Student: The target is HisH, the glutamine-hydrolysing subunit of imidazole glycerol phosphate synthase.

Target sequence: MTHTAIVHLGAGNTASVLFALERLGADARITADPVEIAEAERLVLPGVGAAGYAMEQMAALGLTDIIKGFERPLLGLCLGQQLLFAESEENGGASMLGFIPGRVTRMPVRDDLPVPHMGWSQLHNLEDDPLLQGVVEGDYAYFVHSYACPDTPATIACADYGAEVPAMVRTGNRWGCQFHPERSAKAGARILKNFLELPA

Starting binder, an 84-residue minibinder: MTPKELINMFLVGIMDVMDDNPDSFTKEERDDLFDIFDYFDPNKMSDENYKEMYEYVKEYHEGGPKSLSVEDVRELIKKFISLR

Folding the sequences together gives this model.
């Protein structure tokens, strides 16, 4: 089994992602090495810090062009889903990877719903996608985020937190989850397993 | 804050401590933590499960999940696993 690279951008909570993938039998590695990333069978962009900081670290490590040019399966988690978009308003604004047009914005407070969105929310409007095999309408996923992606044609699953939140996105061989699949019980494990089984 | 809300906060905090201290936990302890997340699947949780978990976390209530040490997390993993 060739490796899955979990991109290390200098900080962040990535060990649980590694452990979840290892539980599923993957040869997964946390790495900032451009060669290991370029040669990986699959790539995971975990959620770390603010969008601008993540993009600065990616550039400082010489990884931006490698990640933009990665053609095998890529999965962004939490912040990593947001990085797939063109820009974020977080901390005065940031340009990101730009695979999907649109701007990530702070969620408004609605009907006494606090920000951040934190906890279990149900998935709905599931598209027919390989990552969603065995996931059904109403399955719970675990969310913790203050910013949300805009709804675009890339959206493949939603959650309701006052308004529709794009819970998963896809463009080509690049997927994102706004939730944390490593904390999302059986549904999260199924999504990670489906990712590991994608043709690379 | 409801028992469910408190437990959800503590689950986030427990995972954060593991993420911040990956070398401090054995493979068995990590596997137990993931089993706890599987057990707390909202489709499977009973009111009795939430009440029992609440009893284990309430002594940490004033400090919250940010005050948990590695040893606190280890103890909570053992207590929660016993509920399976």
């Amino acid at each position: 089994m060739t490796h899955t690279a979990i991109v290390h951008l200098g900080a962040g909570n990535t060990a649980s992602v590694l452990f979840a993938l290892e539980r599923l039998g993957a040869d997964a590695r946390i790495t900032a090495d451009p060669v290991e990333i370029a040669e990986a069978e699959r790539l995971v962009l975990p959620g770390v810090g603010a969008a601008g900081y993540a993009m600065e670290q990616m550039a400082a490590l010489g990884l931006t062009d490698i990640i933009k040019g990665f053609e095998r399966p890529l999965l962004g988690l939490c912040l990593g889903q947001q990085l797939l978009f063109a820009e974020s308003e977080e901390n005065g604004g940031a340009s990101m990877l730009g695979f999907i047009p649109g701007r990530v914005t702070r969620m408004p407070v609605r009907d006494d719903l606090p920000v951040p969105h934190m906890g279990w929310s149900q998935l709905h409007n599931l598209e027919d996608d390989p990552l969603l095999q065995g996931v059904v309408e109403g399955d719970y996923a675990y969310f913790v985020h203050s910013y949300a992606c805009p709804d675009t044609p890339a959206t493949i699953a939603c959650a309701d937190y006052g308004a529709e939140v794009p819970a998963m996105v896809r463009t080509g061989n690049r997927w994102g989850c706004q939730f944390h699949p490593e904390r999302s019980a059986k549904a999260g494990a199924r999504i990670l397993k489906n990712f590991l089984e994608l043709p690379a | 804050m409801t028992p469910k809300e408190l437990i959800n906060m503590f689950l986030v905090g427990i995972m954060d401590v593991m993420d911040d201290n990956p070398d401090s936990f054995t493979k068995e302890e990590r596997d137990d933590l993931f089993d706890i997340f599987d057990y707390f699947d909202p489709n499977k949780m009973s009111d009795e499960n939430y009440k029992e978990m609440y009893e284990y976390v309430k002594e940490y209530h004033e400090g919250g999940p940010k005050s948990l040490s590695v040893e606190d997390v280890r103890e909570l993993i053992k207590k929660f696993i016993s509920l399976r």

What is the site like?

Tutor: The target presents a helical stretch with Ala15, Ser16, Phe19, Ala20 and Arg23, preceded by Asn13. Nearby lie its segment from Glu182 to Lys186 and the strand residues Trp120, Tyr140 and Tyr142. All structures and outcomes here are a model's predictions, plausible but untested by experiment.

Student: Each mutant is built on the best design so far, the incumbent, and compared with it. What does F34W/F40R do?

Tutor: Predicted binding is sharply reduced, and no reliable bound arrangement emerges. In the binder's second helix, Phe34 lies against target Ser16, Phe19, Ala20, Arg23 and Glu182, while Phe40 only grazes target Trp120. Tryptophan may be too large for that enclosed spot, though the new arginine could also be responsible.

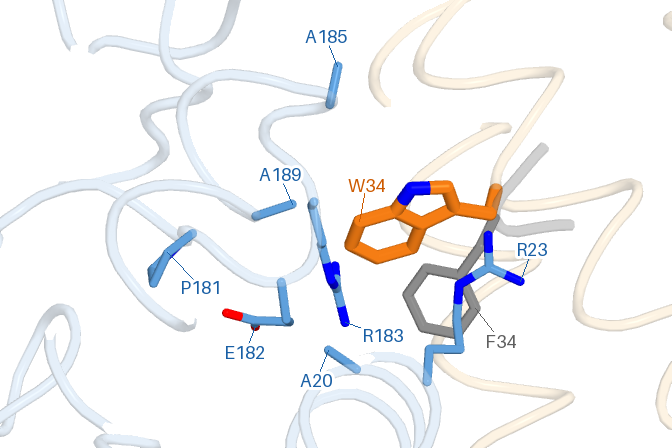
F34W near target Ala20, Arg23 and Glu182, with the old side chain gray, the new one orange and target residues blue. Here and below, any dashes link polar atoms that lie close in one sampled model; some don't hold up in repeat predictions, and the text doesn't count them.

Student: And D19E/D38R?

Tutor: This greatly reduces predicted binding, leaving the placement uncertain. Binder Asp19, in the first helix, hydrogen-bonds to the side chain and backbone of target Ser16, and the longer glutamate may overshoot. Binder Asp38 skims target Lys186, where arginine would bring like charges together.

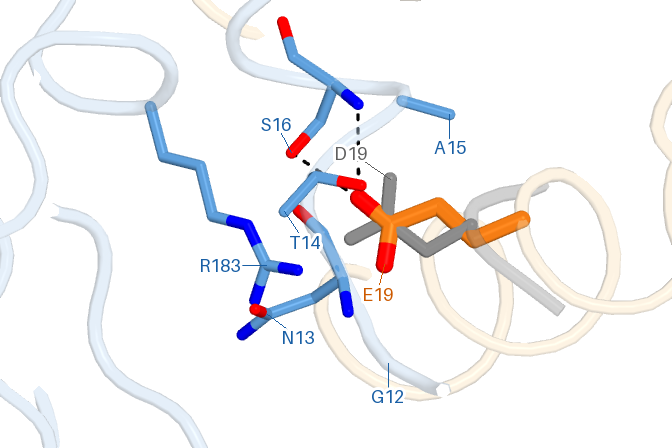
D19E beside target Asn13, Ser16 and Arg183.

Student: What about N8M/D19M?

Tutor: Predicted binding is much reduced, with no dependable complex. Binder Asn8 has a backbone-mediated hydrogen bond with target Tyr142, which need not depend on its side chain. Methionine at binder position 19, however, cannot reproduce aspartate's hydrogen bonds, making it the likelier cause.

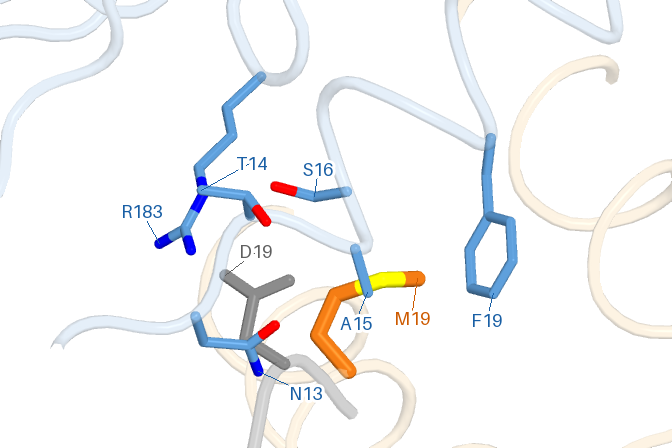
D19M among target Asn13, Ala15 and Ser16.

Student: How does D19S/R30L fare?

Tutor: Again predicted binding is heavily reduced, and the binder has no settled position. Serine can hydrogen-bond, but is shorter than aspartate and uncharged. Leucine also removes the long side chain that binder Arg30 rests on target Phe19. Either could matter.

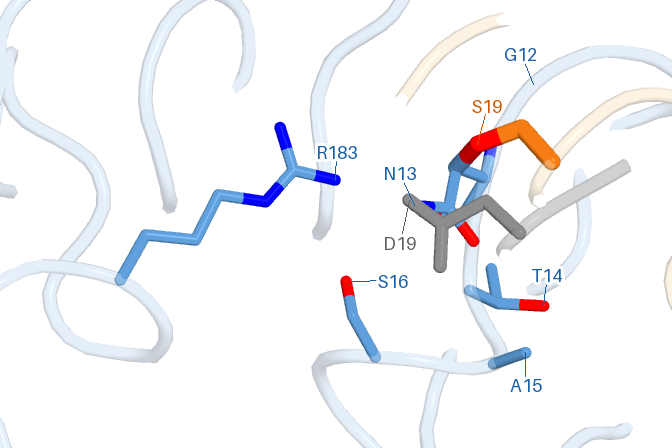
D19S near target Asn13 and Ser16.

Student: And F37S/K44R?

Tutor: The mutant has strongly reduced predicted binding and no trustworthy docking. Binder Phe37, in the second helix, leans on target Arg183, which little serine may not reach. Binder Lys44, in a loop, has no persistent target contact, so the contacts say little about that swap.

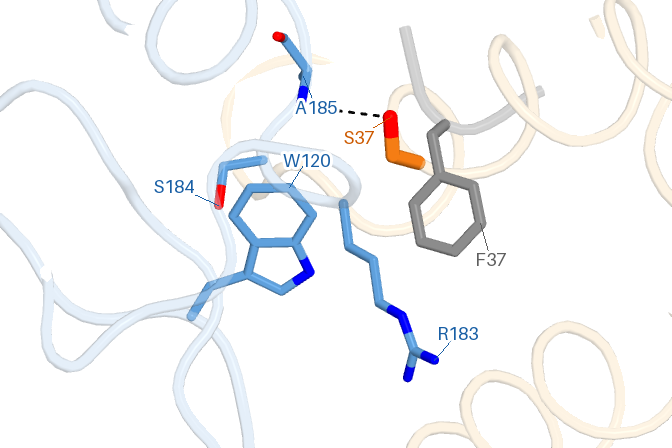
F37S beside target Arg183, Ser184 and Ala185.

Student: What happens with V12M/M18L/F37N?

Tutor: Predicted binding is improved, and this becomes the incumbent. Binder Met12 keeps valine's contact with target Tyr142 and also reaches target Arg183. Binder Asn37 replaces ring packing with a hydrogen bond to that arginine's backbone, and binder Leu18 touches target Phe19 but no longer Ser16. Binder Asn8 loses its bond to target Tyr142, and binder Met15 leaves target Ser16. Better engagement of Arg183 may outweigh these losses, but no swap is isolated.

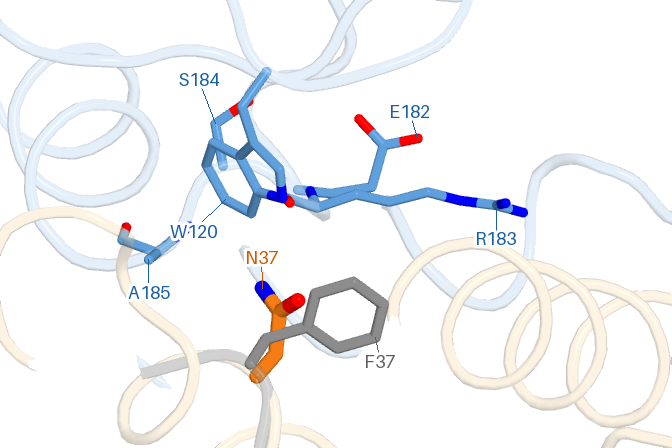
F37N next to target Glu182, Arg183 and Ser184.

Student: From there, L18F/F40I?

Tutor: Predicted binding is substantially reduced. Binder Leu18 sits against target Phe19, whereas phenylalanine loses that contact and just brushes target Ala15, suggesting the rigid ring fits poorly. Binder Ile40 gains contact with target Trp120, so a new contact alone guarantees nothing.

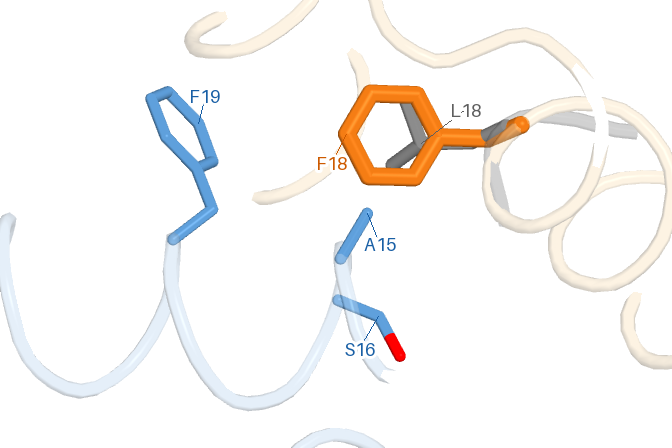
L18F by target Ala15, Ser16 and Phe19.

Student: What of D19N/R30K/D38S?

Tutor: It sharply reduces predicted binding, and no clear complex forms. In the incumbent, binder Asp19 forms a salt bridge with target Arg183, and binder Asp38 with target Arg23. Neutral replacements can make neither, a plausible explanation, though lysine may also cover target Phe19 less well than binder Arg30.

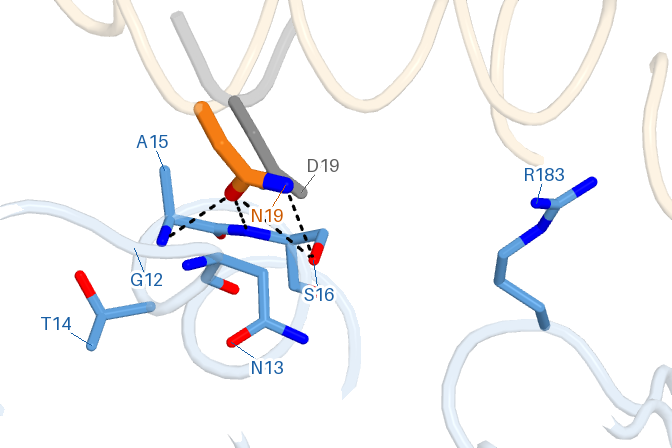
D19N near target Ala15, Ser16 and Arg183.

Student: And D16L/L18V?

Tutor: Predicted binding is reduced by a wide margin. Binder Asp16 pairs with the charge of target Arg183, while leucine finds no lasting partner. Binder Val18 still touches target Phe19, but binder Pro22 no longer does. Binder Asn8 regains its bond to target Tyr142 and binder Met12 reaches target Val144, apparently too little to offset the losses.

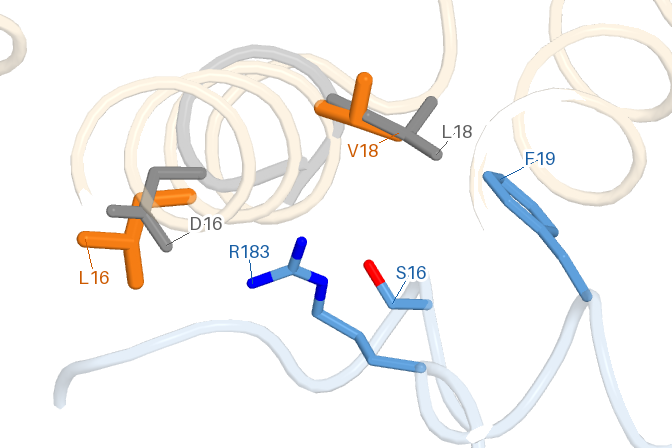
L18V and D16L with target Ser16, Phe19 and Arg183.

Student: How about M15F/D23S?

Tutor: Here predicted binding is improved, and both swaps carry forward. In the first helix, binder Phe15 spans target Ser16 and Arg183, where methionine reaches only the arginine. Binder Lys44 also comes against target Lys186. Binder position 23, in a loop, has no stable contact either way, so the broad ring is the likelier contributor, though an indirect effect of serine remains possible.

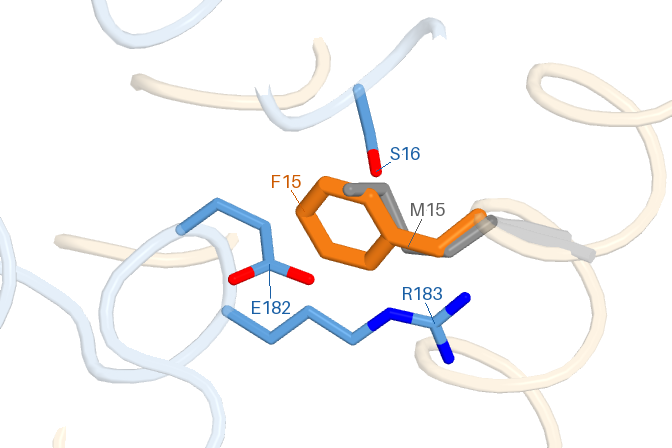
M15F alongside target Ser16, Glu182 and Arg183.

Student: What does F15M/D31Q/D38F give?

Tutor: Greatly reduced predicted binding, without a credible bound position. Methionine at binder position 15 is tolerated in earlier incumbents, and binder Asp31 hardly meets target Arg23. Suspicion therefore falls on replacing binder Asp38, which bridges to that arginine and touches target Lys186, with a bulky neutral ring.

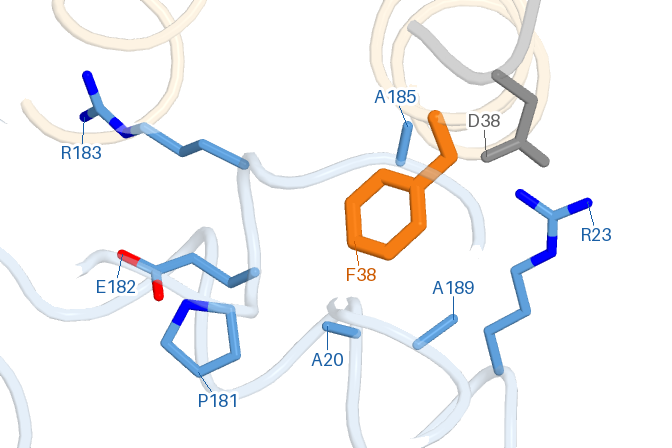
D38F near target Arg23, Glu182 and Ala185.

Student: And N8W/D19M?

Tutor: Predicted binding is far reduced. Binder Trp8 touches target Trp120, as the incumbent's asparagine does. Binder Met19 lies against target Asn13 and Ser16, with a backbone-mediated bond to Asn13, but lacks aspartate's hydrogen bonds to Ser16 and salt bridge to Arg183. Binder Met12 and Asn37 also lose their hydrogen bonds with target Arg183, Asn37 shifting to target Ala185. Filling the space seems a poor substitute for that polar network.

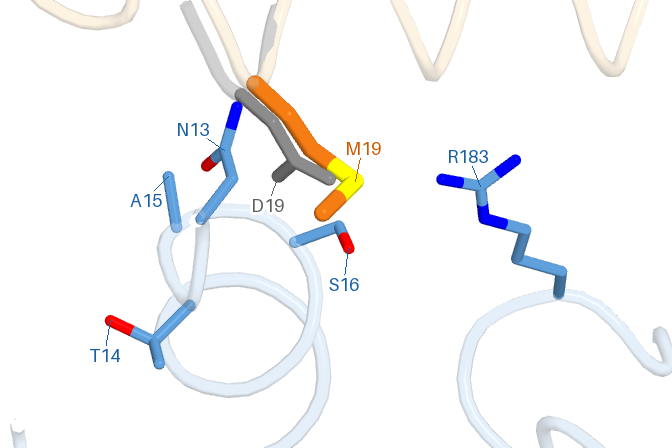
D19M beside target Asn13, Ser16 and Arg183.

Student: What about F15P/D19V/D20E?

Tutor: Together they severely reduce predicted binding, and the docking is unresolved. Proline removes the binder ring lying on target Ser16 and Arg183 and tends to disrupt helices. Valine lacks the polar group of binder Asp19. Binder Asp20 only grazes target Asn13, so its swap looks the least suspect.

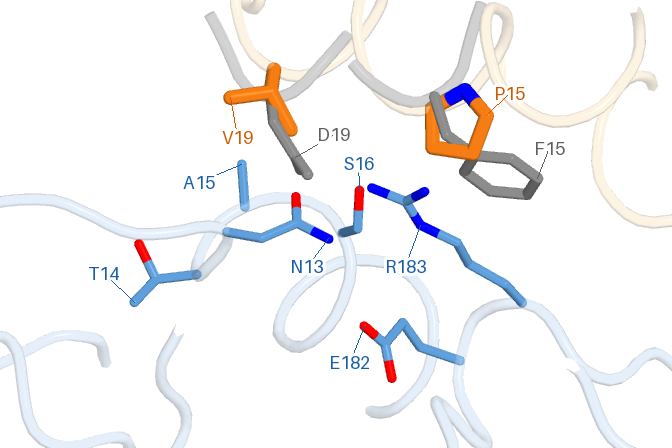
D19V and F15P near target Asn13, Ser16 and Arg183.

Student: And D19N/F34M?

Tutor: The reduction in predicted binding is large. Binder Asn19 still hydrogen-bonds to target Ser16, and also to the backbone of target Ala15, but has no salt bridge to Arg183. Binder Met34 keeps target Ala20 and Arg23 but loses Phe19. Elsewhere, binder Met12 leaves target Arg183 and binder Asn8 leaves target Trp120, while binder Asp31 gains a salt bridge to target Arg23 and binder Asn37 settles against Arg183. Hydrogen bonds may not suffice without the charge, although the missing ring could equally explain it.

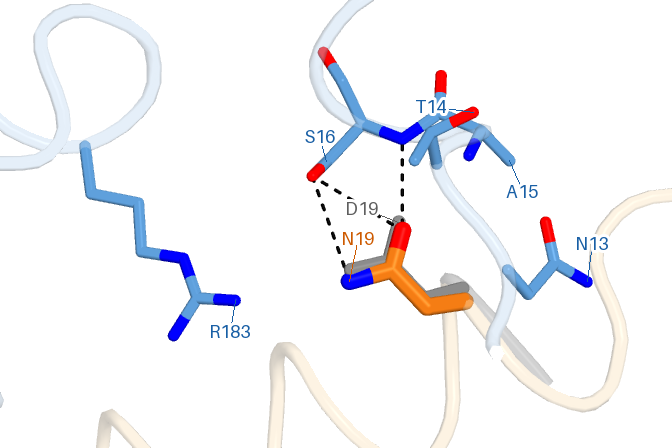
D19N with target Ala15, Ser16 and Arg183.

Student: What does N8Q/D41A do?

Tutor: It improves predicted binding and becomes the incumbent. Binder Gln8 retains the contact with target Trp120. In the binder's loop, Ala41 rests on that tryptophan, whereas aspartate touches target Ala185. Binder Asp38 gains a hydrogen bond to the backbone of target Lys186, and binder Lys44 moves away from that like charge. A small nonpolar residue may let the loop sit better, but the swaps are not separated.

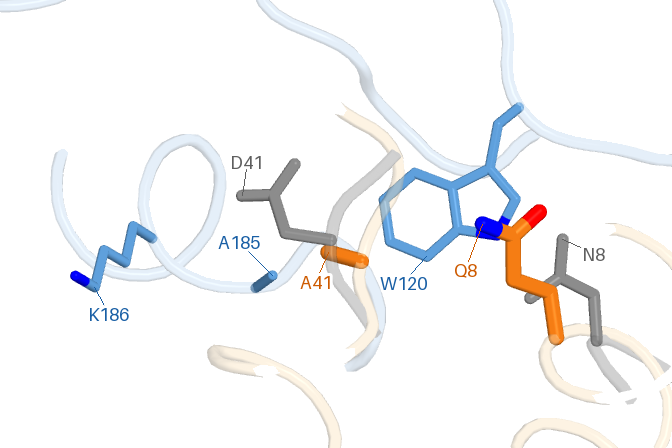
D41A and N8Q near target Trp120, Ala185 and Lys186.

Student: Which design is best overall?

Tutor: That last one, carrying N8Q/V12M/M15F/M18L/D23S/F37N/D41A. Its predicted binding is greatly improved over the start, and its interface is modelled with confidence.

Final sequence: MTPKELIQMFLMGIFDVLDDNPSSFTKEERDDLFDINDYFAPNKMSDENYKEMYEYVKEYHEGGPKSLSVEDVRELIKKFISLR

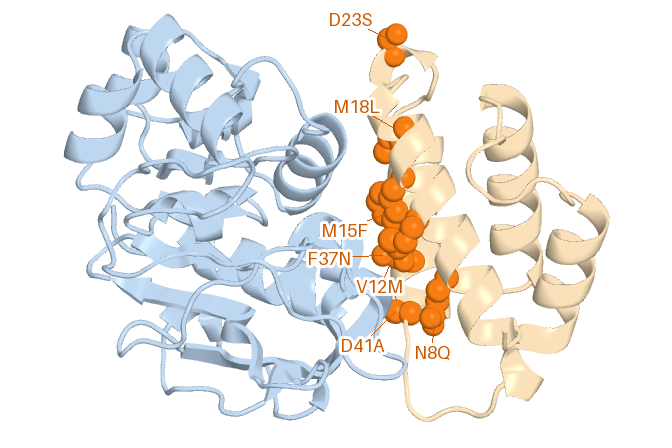
The final complex, with the target pale blue, the binder pale orange and side chains that differ from the start as orange spheres.

Student: So what does this target want from a binder?

Tutor: Since the swaps come in groups, each preference is an inference. The predictions favor surrounding target Arg183 with binder Asp16 and Asp19 for charge, Met12 and Phe15 for packing, and Asn37 for a bond to its backbone. Binder Asp19 also hydrogen-bonds to target Ser16, and every mutant replacing it has much reduced predicted binding.

They also favor covering target Phe19 with binder Leu18, Pro22, Arg30 and Phe34, and meeting target Arg23 with the acidic binder Asp35 and Asp38. Target Trp120 takes binder Gln8 and the small nonpolar Ala41 and Pro42. The changes they disfavor are neutralizing binder positions 16, 19 or 38, lengthening Asp19, enlarging Leu18, replacing Phe34 and putting proline into the first helix.